The binder, a nanobody, covers a largely helical patch on a DUF4145 domain-containing protein from Marinobacter flavimaris. Two helical stretches and their adjoining loops present aliphatic side chains interspersed with histidines, asparagines and charged groups. All structures and outcomes here are computed, and none has been tested at the bench.

The target sequence: MFMQNKDEPNRTLIRALLSGDELSMVVRSHIKVEEQVDHFLVLHVVSYKHLEKISLTFAEKCLLAVALGMDEDLIKPLSTLGNIRNKFAHKTDSELTKSDVNNFYKAFSATGKEVLQETIATNSDRPEQLARKYNDMSIREKFALMTIYLHSNIRGLVHDEVERMNALNNEGSL

The starting nanobody: QVQLVESGGGLVQPGRSLRLSCAASGYDISKALLAWYRQAPGKQRELVASILSEDIIKYADSVKGRFTISRDNGKNTVYLQMNSLKPEDTAVYYCNVGRYEYWGQGTQVTVSS

Structure prediction before any mutation:
């Protein structure tokens, strides 16, 4: 559901990801997804103060998030995103390859793959809105789509937890 | 030791504005869930506003469009700008950081003609 017309923040993020070069896109994608994982952790641990002292790696943050209730089906695509980012961190002339994108796609659950396959993208380089299915998308568009799926999933959990915490405090839990 | 000190409350006429501040010490607020709650006499405490990031801000329906929550990480301070105050906004306002971890002592806001 993350590419539905009502989701303007997702459209803004995908445009920002596609507007730069591949290095910028990969680095930005990792930063944006990690930001949502960090938000999830802040809300689900009892003491934020002590979380900061642990200085977890991205991989460790993702494992902790699952231990705290994040969908474990997100571990493999999160790990794959981290691996792609590490490739770019070690070589400034790295390319985002068809293999990188295929490995990223394969990491998703069956449900995740169904959502990705049902998603329709418009080609922004054309005068008319031409809908394209996942398999017809460019390497960059496929990568951006999978990034937005991860980002939107975790962001949704963050929003749900903020609403839950606010409701509990309103019930007089001083 | 963590301390939260609210300030900026007072007695004002309807339609006026106040800005509440909550200065934190012993706790870095930069990644925390920050909130303002209020409690009127004989009523349950209610959420007024919360902020986790610039993209994750929630307001009670009764204050939307009138109140703005913000933070200054450099000053380790969270703010509540309250515009167009109404008598119904009369309450003690509390700053909250985290999941029930820390609460301020409260600051009184009284809106009376």
């Amino acid at each position: 559901m993350f590419m539905q017309n009502k989701d303007e923040p997702n459209r803004t993020l995908i445009r920002a990801l596609l507007s730069g070069d591949e290095l910028s896109m990969v680095v930005r994608s990792h930063i944006k997804v990690e930001e949502q994982v960090d938000h999830f952790l802040v809300l689900h641990v009892v003491s934020y103060k002590h979380l900061e002292k642990i200085s977890l790696t991205f991989a460790e943050k993702c494992l902790l998030a699952v231990a705290l209730g994040m969908d474990e089906d997100l571990i493999k695509p999160l790990s794959t995103l981290g691996n792609i980012r590490n490739k770019f961190a070690h070589k400034t002339d790295s390319e985002l390859t068809k293999s990188d994108v295929n490995n990223f796609y394969k990491a998703f659950s069956a449900t995740g793959k169904e959502v990705l396959q049902e998603t329709i993208a418009t080609n922004s380089d054309r005068p008319e809105q031409l809908a394209r299915k996942y398999n017809d998308m460019s390497i960059r568009e496929k990568f951006a789509l999978m990034t937005i799926y991860l980002h939107s999933n975790i962001r949704g959990l963050v929003h749900d937890e903020v609403e839950r915490m606010n409701a509990l405090n309103n019930e007089g839990s001083l | 030791q963590v301390q939260l000190v609210e300030s900026g409350g007072g007695l004002v006429q309807p339609g006026r504005s106040l800005r509440l501040s909550c200065a934190a010490s012993g706790y870095d607020i930069s990644k925390a869930l920050l909130a303002w709650y209020r409690q009127a006499p004989g009523k349950q405490r209610e959420l007024v506003a919360s902020i986790l990031s610039e993209d994750i801000i929630k307001y009670a329906d009764s204050v939307k469009g009138r109140f703005t929550i913000s933070r200054d990480n450099g000053k380790n301070t969270v703010y509540l700008q309250m515009n167009s105050l109404k008598p119904e906004d009369t309450a003690v306002y509390y700053c909250n950081v985290g999941r029930y971890e820390y609460w301020g002592q409260g600051t009184q806001v009284t809106v009376s003609s």

Numbering runs sequentially along each chain rather than following an antibody scheme. Each mutant is built on and compared with the best design so far, which we call the parent.

## Mutant 1: L33Y and Y100P

Binder Leu33, in CDR1, rests against target Leu43 and Met165, while Tyr100, in CDR3, only grazes target Met165, Leu168 and Asn169. Changing them to tyrosine and proline is predicted neither to help nor to hurt binding. Tyr33 keeps the leucine's partners, adds target Val162 and hydrogen-bonds to Asn166. Pro100 brushes target Val46, and binder Glu101 stops leaning on target Ser47. Gains and losses may cancel, and the parent stays.

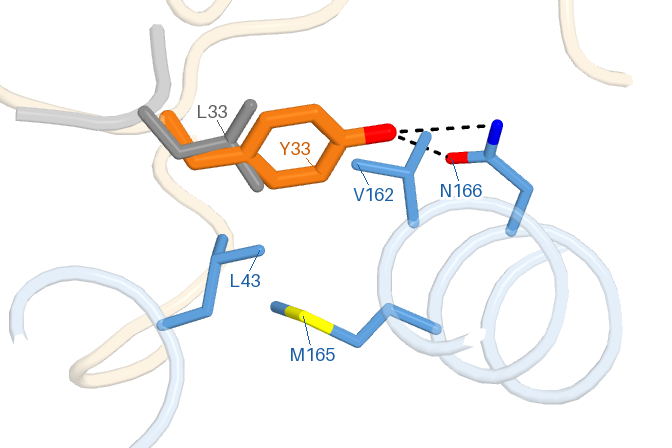
L33Y among target Leu43, Val162, Met165 and Asn166, with the old side chain in gray, the new one in orange and target residues in blue. Dashes in these pictures mark polar contacts in a single prediction; the description keeps to bonds found in a majority of the models.

## Mutant 2: Y27M and G98H

Binder Tyr27, in CDR1, lies against target Lys49, and Gly98, in CDR3, has no lasting contact. With methionine and histidine there, the mutant is likely a better binder than the parent. Met27 touches target Tyr48 as well as Lys49. His98 meets target Val42, Val45, Ser47 and Tyr48 and hydrogen-bonds to the Val45 backbone. Filling space that glycine left empty may help, though we cannot separate the two changes. Both are carried forward.

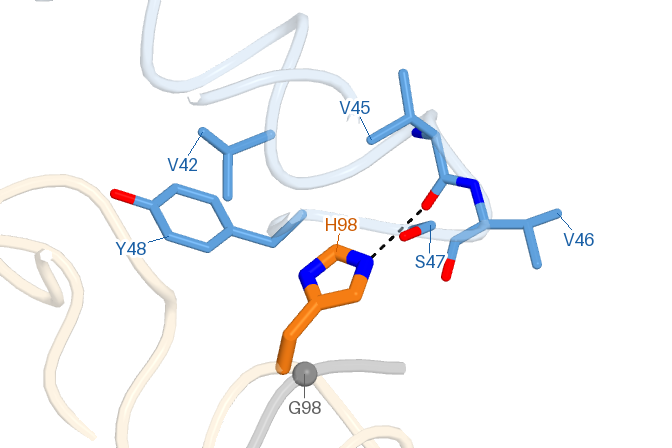
G98H beside target Val42, Val45, Val46, Ser47 and Tyr48.

## Mutant 3: D28S and I56G

The backbone of binder Asp28, in CDR1, hydrogen-bonds to target Tyr48 and Glu52, with its negative charge close to that of Glu52. Ile56, in CDR2, sits against target Val158 and His159. Relative to the parent, D28S with I56G makes the predicted interaction far weaker, and no reliable binding mode emerges. Serine should ease the repulsion, so the lost hydrophobic side chain at 56 is the likelier culprit, though it is not tested alone.

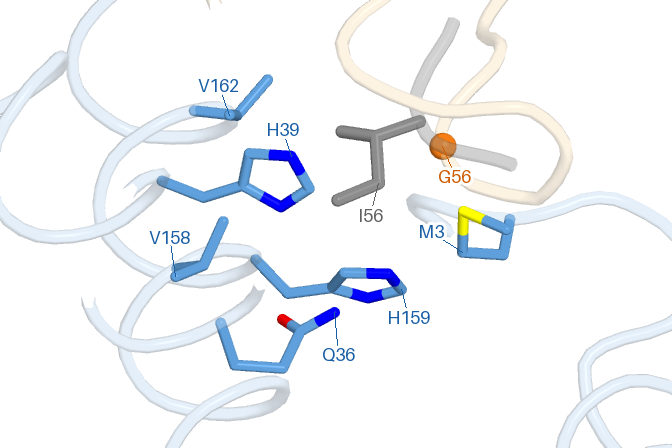
I56G near target Gln36, His39, Val158, His159 and Val162.

## Mutant 4: K31Y and L33S

In CDR1, binder Lys31 forms a salt bridge with target Asp38 and lies along Tyr48, near the like-charged Lys61. Leu33 contacts target Leu43 and Met165. Tyrosine at 31 with serine at 33 is predicted to hurt binding. Tyr31 keeps target Tyr48 and hydrogen-bonds to Glu52, but Ser33 hardly reaches Leu43, and binder Arg99 leaves target Met165. The new hydrogen bonds probably fail to repay the lost salt bridge and hydrophobic cover.

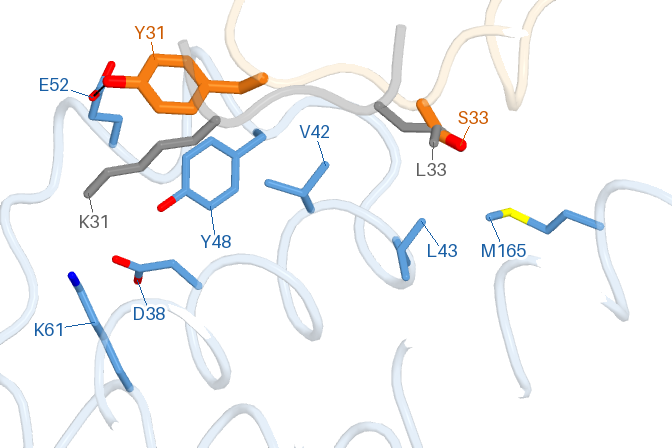
K31Y and L33S with target Asp38, Leu43, Tyr48, Glu52 and Met165.

## Mutant 5: K58I and Y100P

In this parent, binder Lys58, in CDR2, only skims target Val162 and Asn166, and Tyr100 skims Asn169. K58I with Y100P likely gives a better binder. Ile58 settles against target His159, Val162 and Glu163, while Pro100 just brushes Val46. Binder Ser53 and Asn96 gain hydrogen bonds to target His39 and Asn169, respectively. Closer packing against the helix is a plausible reason, but proline may also contribute by stiffening CDR3. Both changes join the parent.

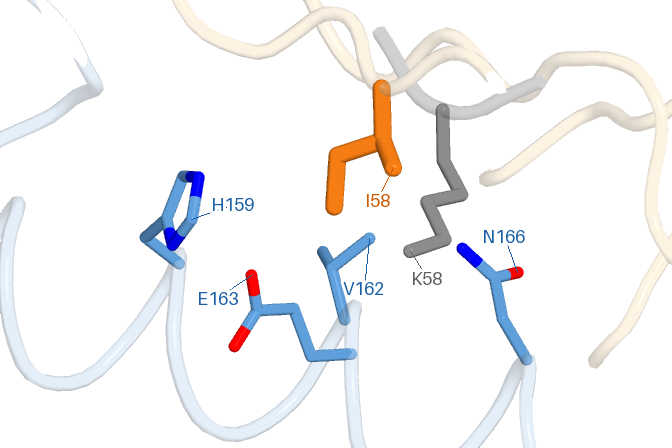
K58I beside target His159, Val162, Glu163 and Asn166.

## Mutant 6: I56L

Binder Ile56 now contacts target Val158. Swapping it for leucine makes the modelled interaction neither stronger nor weaker. Leu56 spreads over target Val158, His159 and Val162, but binder Ser53 loses its hold on target His39. Either aliphatic isomer seems to serve here, and isoleucine stays.

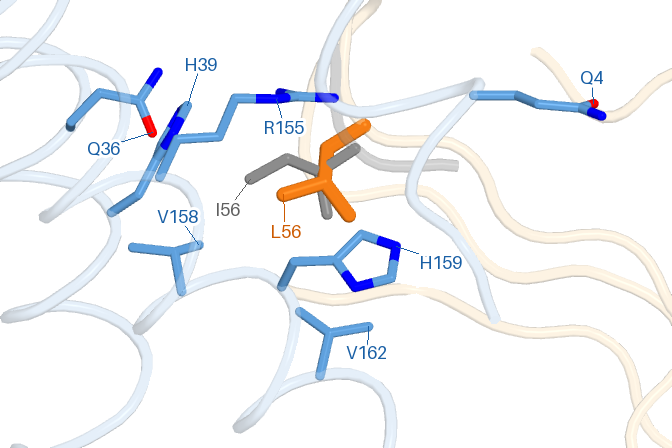
I56L near target His39, Arg155, Val158, His159 and Val162.

## Mutant 7: L33G and E101A

Binder Leu33 nestles among target Leu43, Val162 and Met165, whereas Glu101, in CDR3, has only a glancing contact with target Asn169. Trimming them to glycine and alanine is predicted to hurt binding badly, and the complex cannot be modelled with confidence. Glycine would leave a hydrophobic patch spanning both helices uncovered, although the loss of Glu101 may add to the damage.

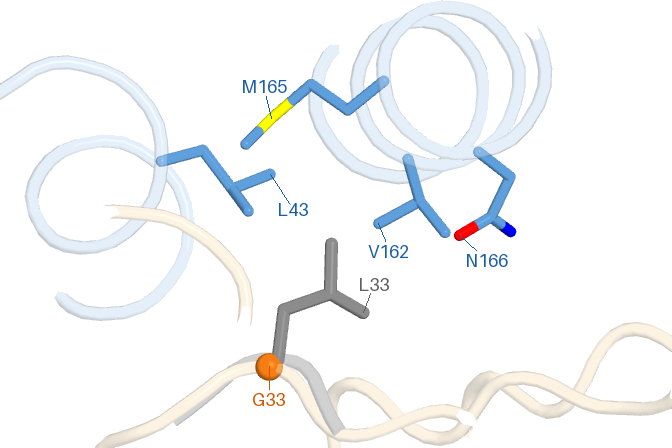
L33G laid onto the parent's pose, with target Leu43, Val162, Met165 and Asn166.

## Mutant 8: I58K and H98L

Binder Ile58 lies against target His159, Val162 and Glu163. His98 has by now moved to the other helix, contacting target Met165 and hydrogen-bonding to Asn166 and Asn169. With lysine at 58 and leucine at 98, this is likely a much poorer binder than the parent. Lys58 gains a hydrogen bond to target His159 and a salt bridge with Glu163 but gives up Val162. Leu98 touches target Met165 and Asn169 without hydrogen bonds. A bulky nonpolar group may sit poorly beside the asparagines, though either change could be responsible.

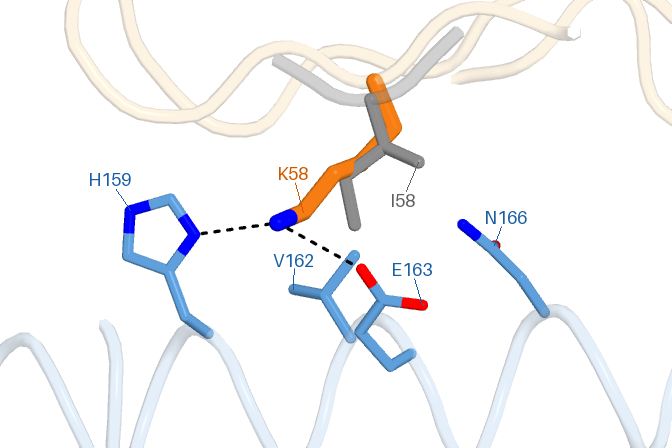
I58K beside target His159, Val162, Glu163 and Asn166.

## Mutant 9: S50P and E101D

Binder Ser50, at the start of CDR2, hydrogen-bonds to target Asn166, and Glu101 grazes Asn169. Relative to the parent, S50P with E101D makes the predicted interaction far weaker, with no dependable placement of the binder. Proline removes the hydroxyl and could distort the strand leading into CDR2. That looks more disruptive than shortening a peripheral acid, but the pair is not separated.

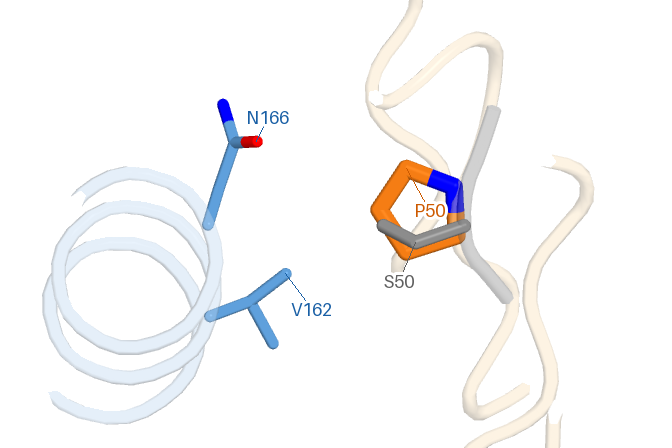
S50P near target Val162 and Asn166.

## Mutant 10: L33F

Here phenylalanine alone replaces binder Leu33, the partner of target Leu43, Val162 and Met165. The change is predicted to hurt binding severely. Phe33 finds no stable partner, and binder Asn96 and His98 lose their hydrogen bonds to target Asn169. Ring size alone is a poor explanation, since tyrosine was tolerated in mutant 1. Its hydroxyl bond to target Asn166, or the different surrounding residues in that mutant, may account for the contrast.

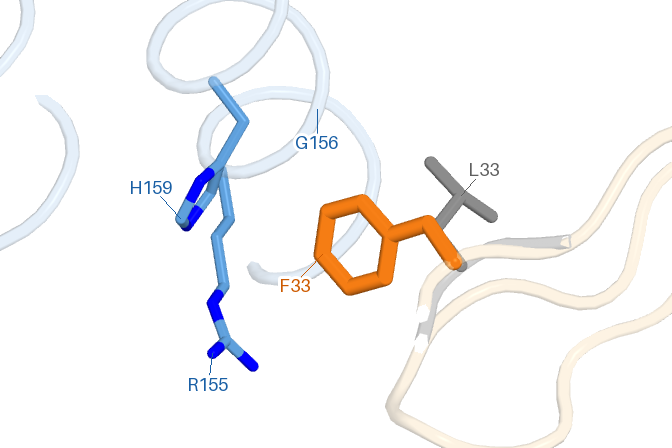
L33F with target Arg155, Gly156 and His159, the parent binder laid onto the mutant's pose.

## Mutant 11: L33N

Asparagine now takes the place of binder Leu33 against target Leu43, Val162 and Met165. This is likely a far poorer binder than the parent, and the model offers no trustworthy arrangement of the two chains. Asparagine is close to leucine in size, so the probable trouble is an amide facing side chains that offer little to replace its hydrogen bonds with water.

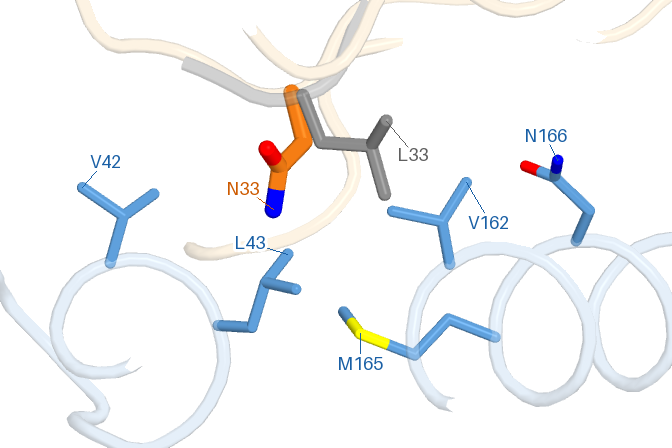
L33N laid onto the parent's pose, with target Val42, Leu43, Val162, Met165 and Asn166.

## Mutant 12: L33A and E101G

Binder Leu33, with its hydrophobic partners, becomes alanine, and Glu101, lightly touching target Asn169, becomes glycine. The computed interaction is much weaker than the parent's. The binder shifts, Ala33 scarcely meets target Leu43, Gly101 makes no persistent contact, and binder Ser53 loses its hydrogen bond to target His39. A methyl group is probably too short to span the patch, though glycine may also loosen CDR3.

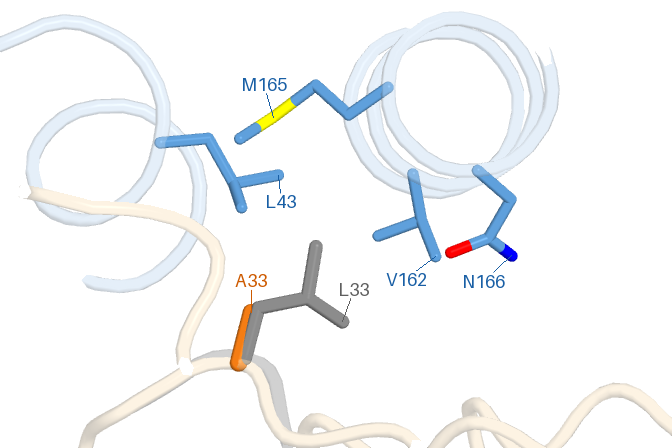
L33A among target Leu43, Val162, Met165 and Asn166.

## Mutant 13: S50G and I56F

In CDR2, binder Ser50 hydrogen-bonds to target Asn166 and Ile56 rests on target Val158. Glycine and phenylalanine at these positions are predicted to hurt binding greatly. Phe56 covers more of the target, from Arg155 to Val162, but Gly50 loses touch with it, and binder Tyr37 no longer bonds to the Asn166 backbone. The polar anchoring at Asn166 may be worth more than the added surface, or the ring may push the loop out of place.

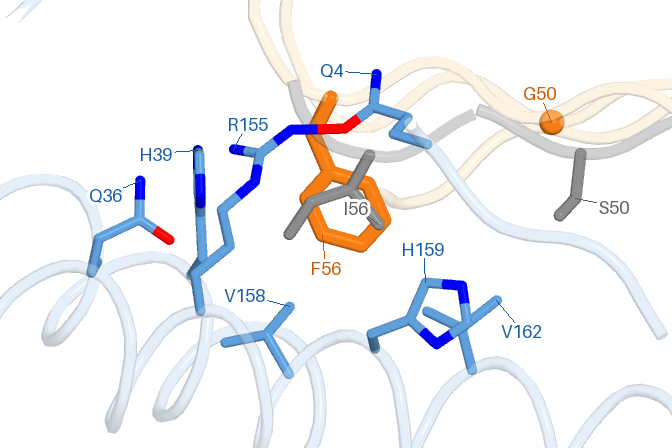
I56F and S50G, with target Gln36, His39, Arg155, Val158, His159 and Val162.

## Mutant 14: L52V

Binder Leu52, in CDR2, leans on target His39 and Leu43. With valine there, the mutant is likely a much poorer binder than the parent, and no convincing complex is predicted. Valine is still hydrophobic but is shorter and branches next to the backbone, so this site seems to need leucine's reach or shape.

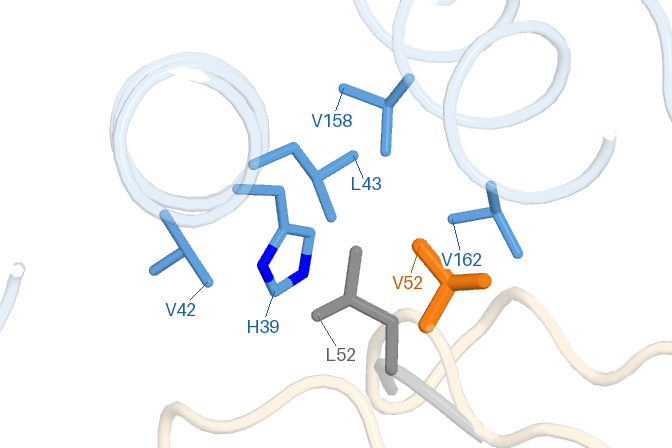
L52V laid onto the parent's pose, with target His39, Val42, Leu43, Val158 and Val162.

## Mutant 15: A32L

Binder Ala32, in CDR1, has no regular contact with the target. Relative to the parent, leucine here makes the predicted interaction stronger. Leu32 only brushes target Val42 and Tyr48, which hardly explains the gain; it may also steady CDR1 next to Leu33. A32L is carried forward.

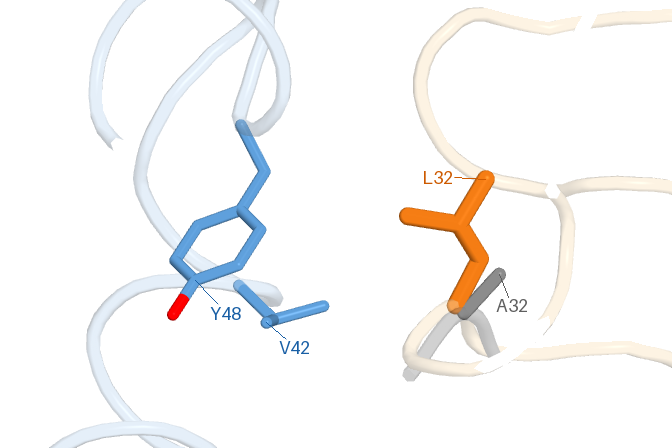
A32L near target Val42 and Tyr48.

## Mutant 16: I58K and H98G

Binder Ile58 contacts target His159, Val162 and Glu163, while His98 touches target Met165 and hydrogen-bonds to Asn169. Restoring the starting lysine and glycine is predicted neither to help nor to hurt binding. Lys58 bonds to target His159 and Glu163, this time keeping Val162, and Gly98 just grazes Met165. Lysine can evidently work at 58, and histidine is not indispensable at 98. That casts suspicion on Leu98 in mutant 8, although the parents differ. The current parent stays.

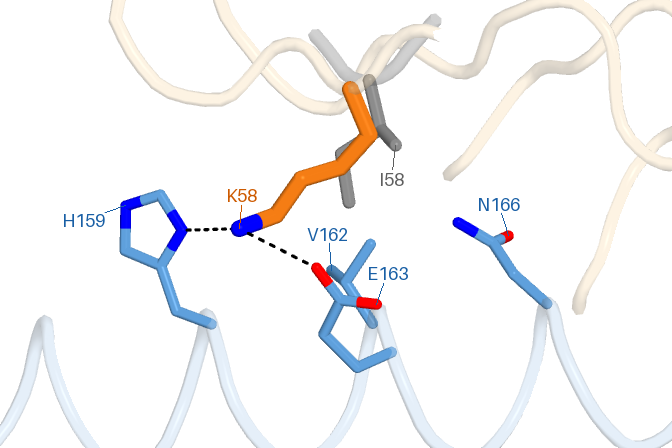
I58K with target His159, Val162, Glu163 and Asn166.

## Mutant 17: D55P and I58V

The backbone of binder Asp55, in CDR2, hydrogen-bonds to target Arg155, and Ile58 lies against His159, Val162 and Glu163. With proline and valine there, the mutant is likely a poorer binder than the parent. Pro55 loses the bond and merely skims target His159, while Val58 makes only slight contact with Val162, Glu163 and Asn166. Either loss could loosen the grip of CDR2.

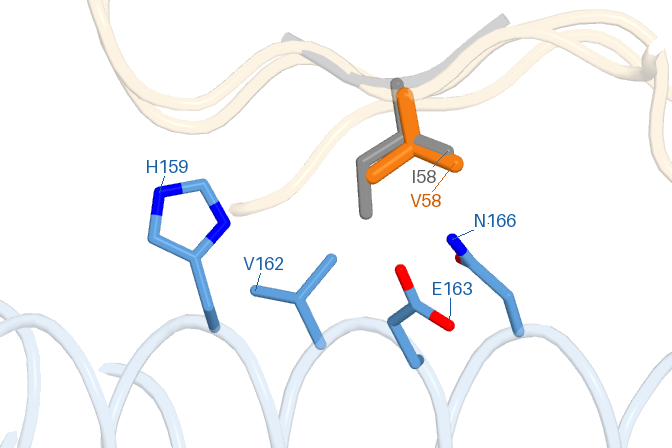
I58V beside target His159, Val162, Glu163 and Asn166.

## What this target wants

The best design is mutant 15, carrying Y27M, A32L, K58I, G98H and Y100P. It is predicted to bind far better than the starting nanobody, with a confidently modelled interface.

Its sequence: QVQLVESGGGLVQPGRSLRLSCAASGMDISKLLLAWYRQAPGKQRELVASILSEDIIIYADSVKGRFTISRDNGKNTVYLQMNSLKPEDTAVYYCNVHRPEYWGQGTQVTVSS

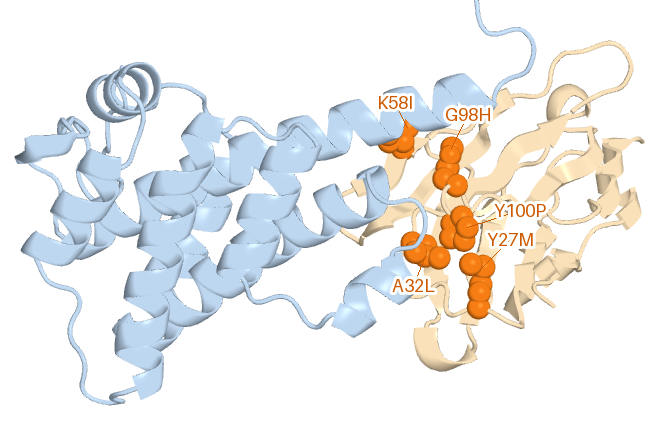
The final complex, with the target in pale blue, the binder in pale orange and side chains that differ from the start as orange spheres.

Above all, the predictions favor well-fitted hydrophobic side chains across the two helices. Binder Leu33 covers target Leu43, Val162 and Met165, and Leu52 meets target His39 and Leu43. Binder position 56 takes isoleucine or leucine against target Val158. Position 58 seems to need enough length to reach target His159 and Glu163, by packing as isoleucine or by polar bonds as lysine. Leucine is preferred to alanine at binder position 32, despite little direct contact.

Around this core, the favored design keeps polar partners for the target's asparagines: Ser50 and framework Tyr37 for Asn166, and Asn96, His98 and framework Arg45 for Asn169. At the edges, binder Lys31 pairs with target Glu52 and the Asp55 backbone with target Arg155. Most of these contacts are not tested individually.

The clearest changes to avoid are asparagine or phenylalanine at binder position 33 and valine at 52, each predicted to be very damaging alone. Paired changes also argue, less firmly, against small residues at 33, glycine or proline at 50, glycine or phenylalanine at 56, proline at 55, valine at 58 and leucine at 98.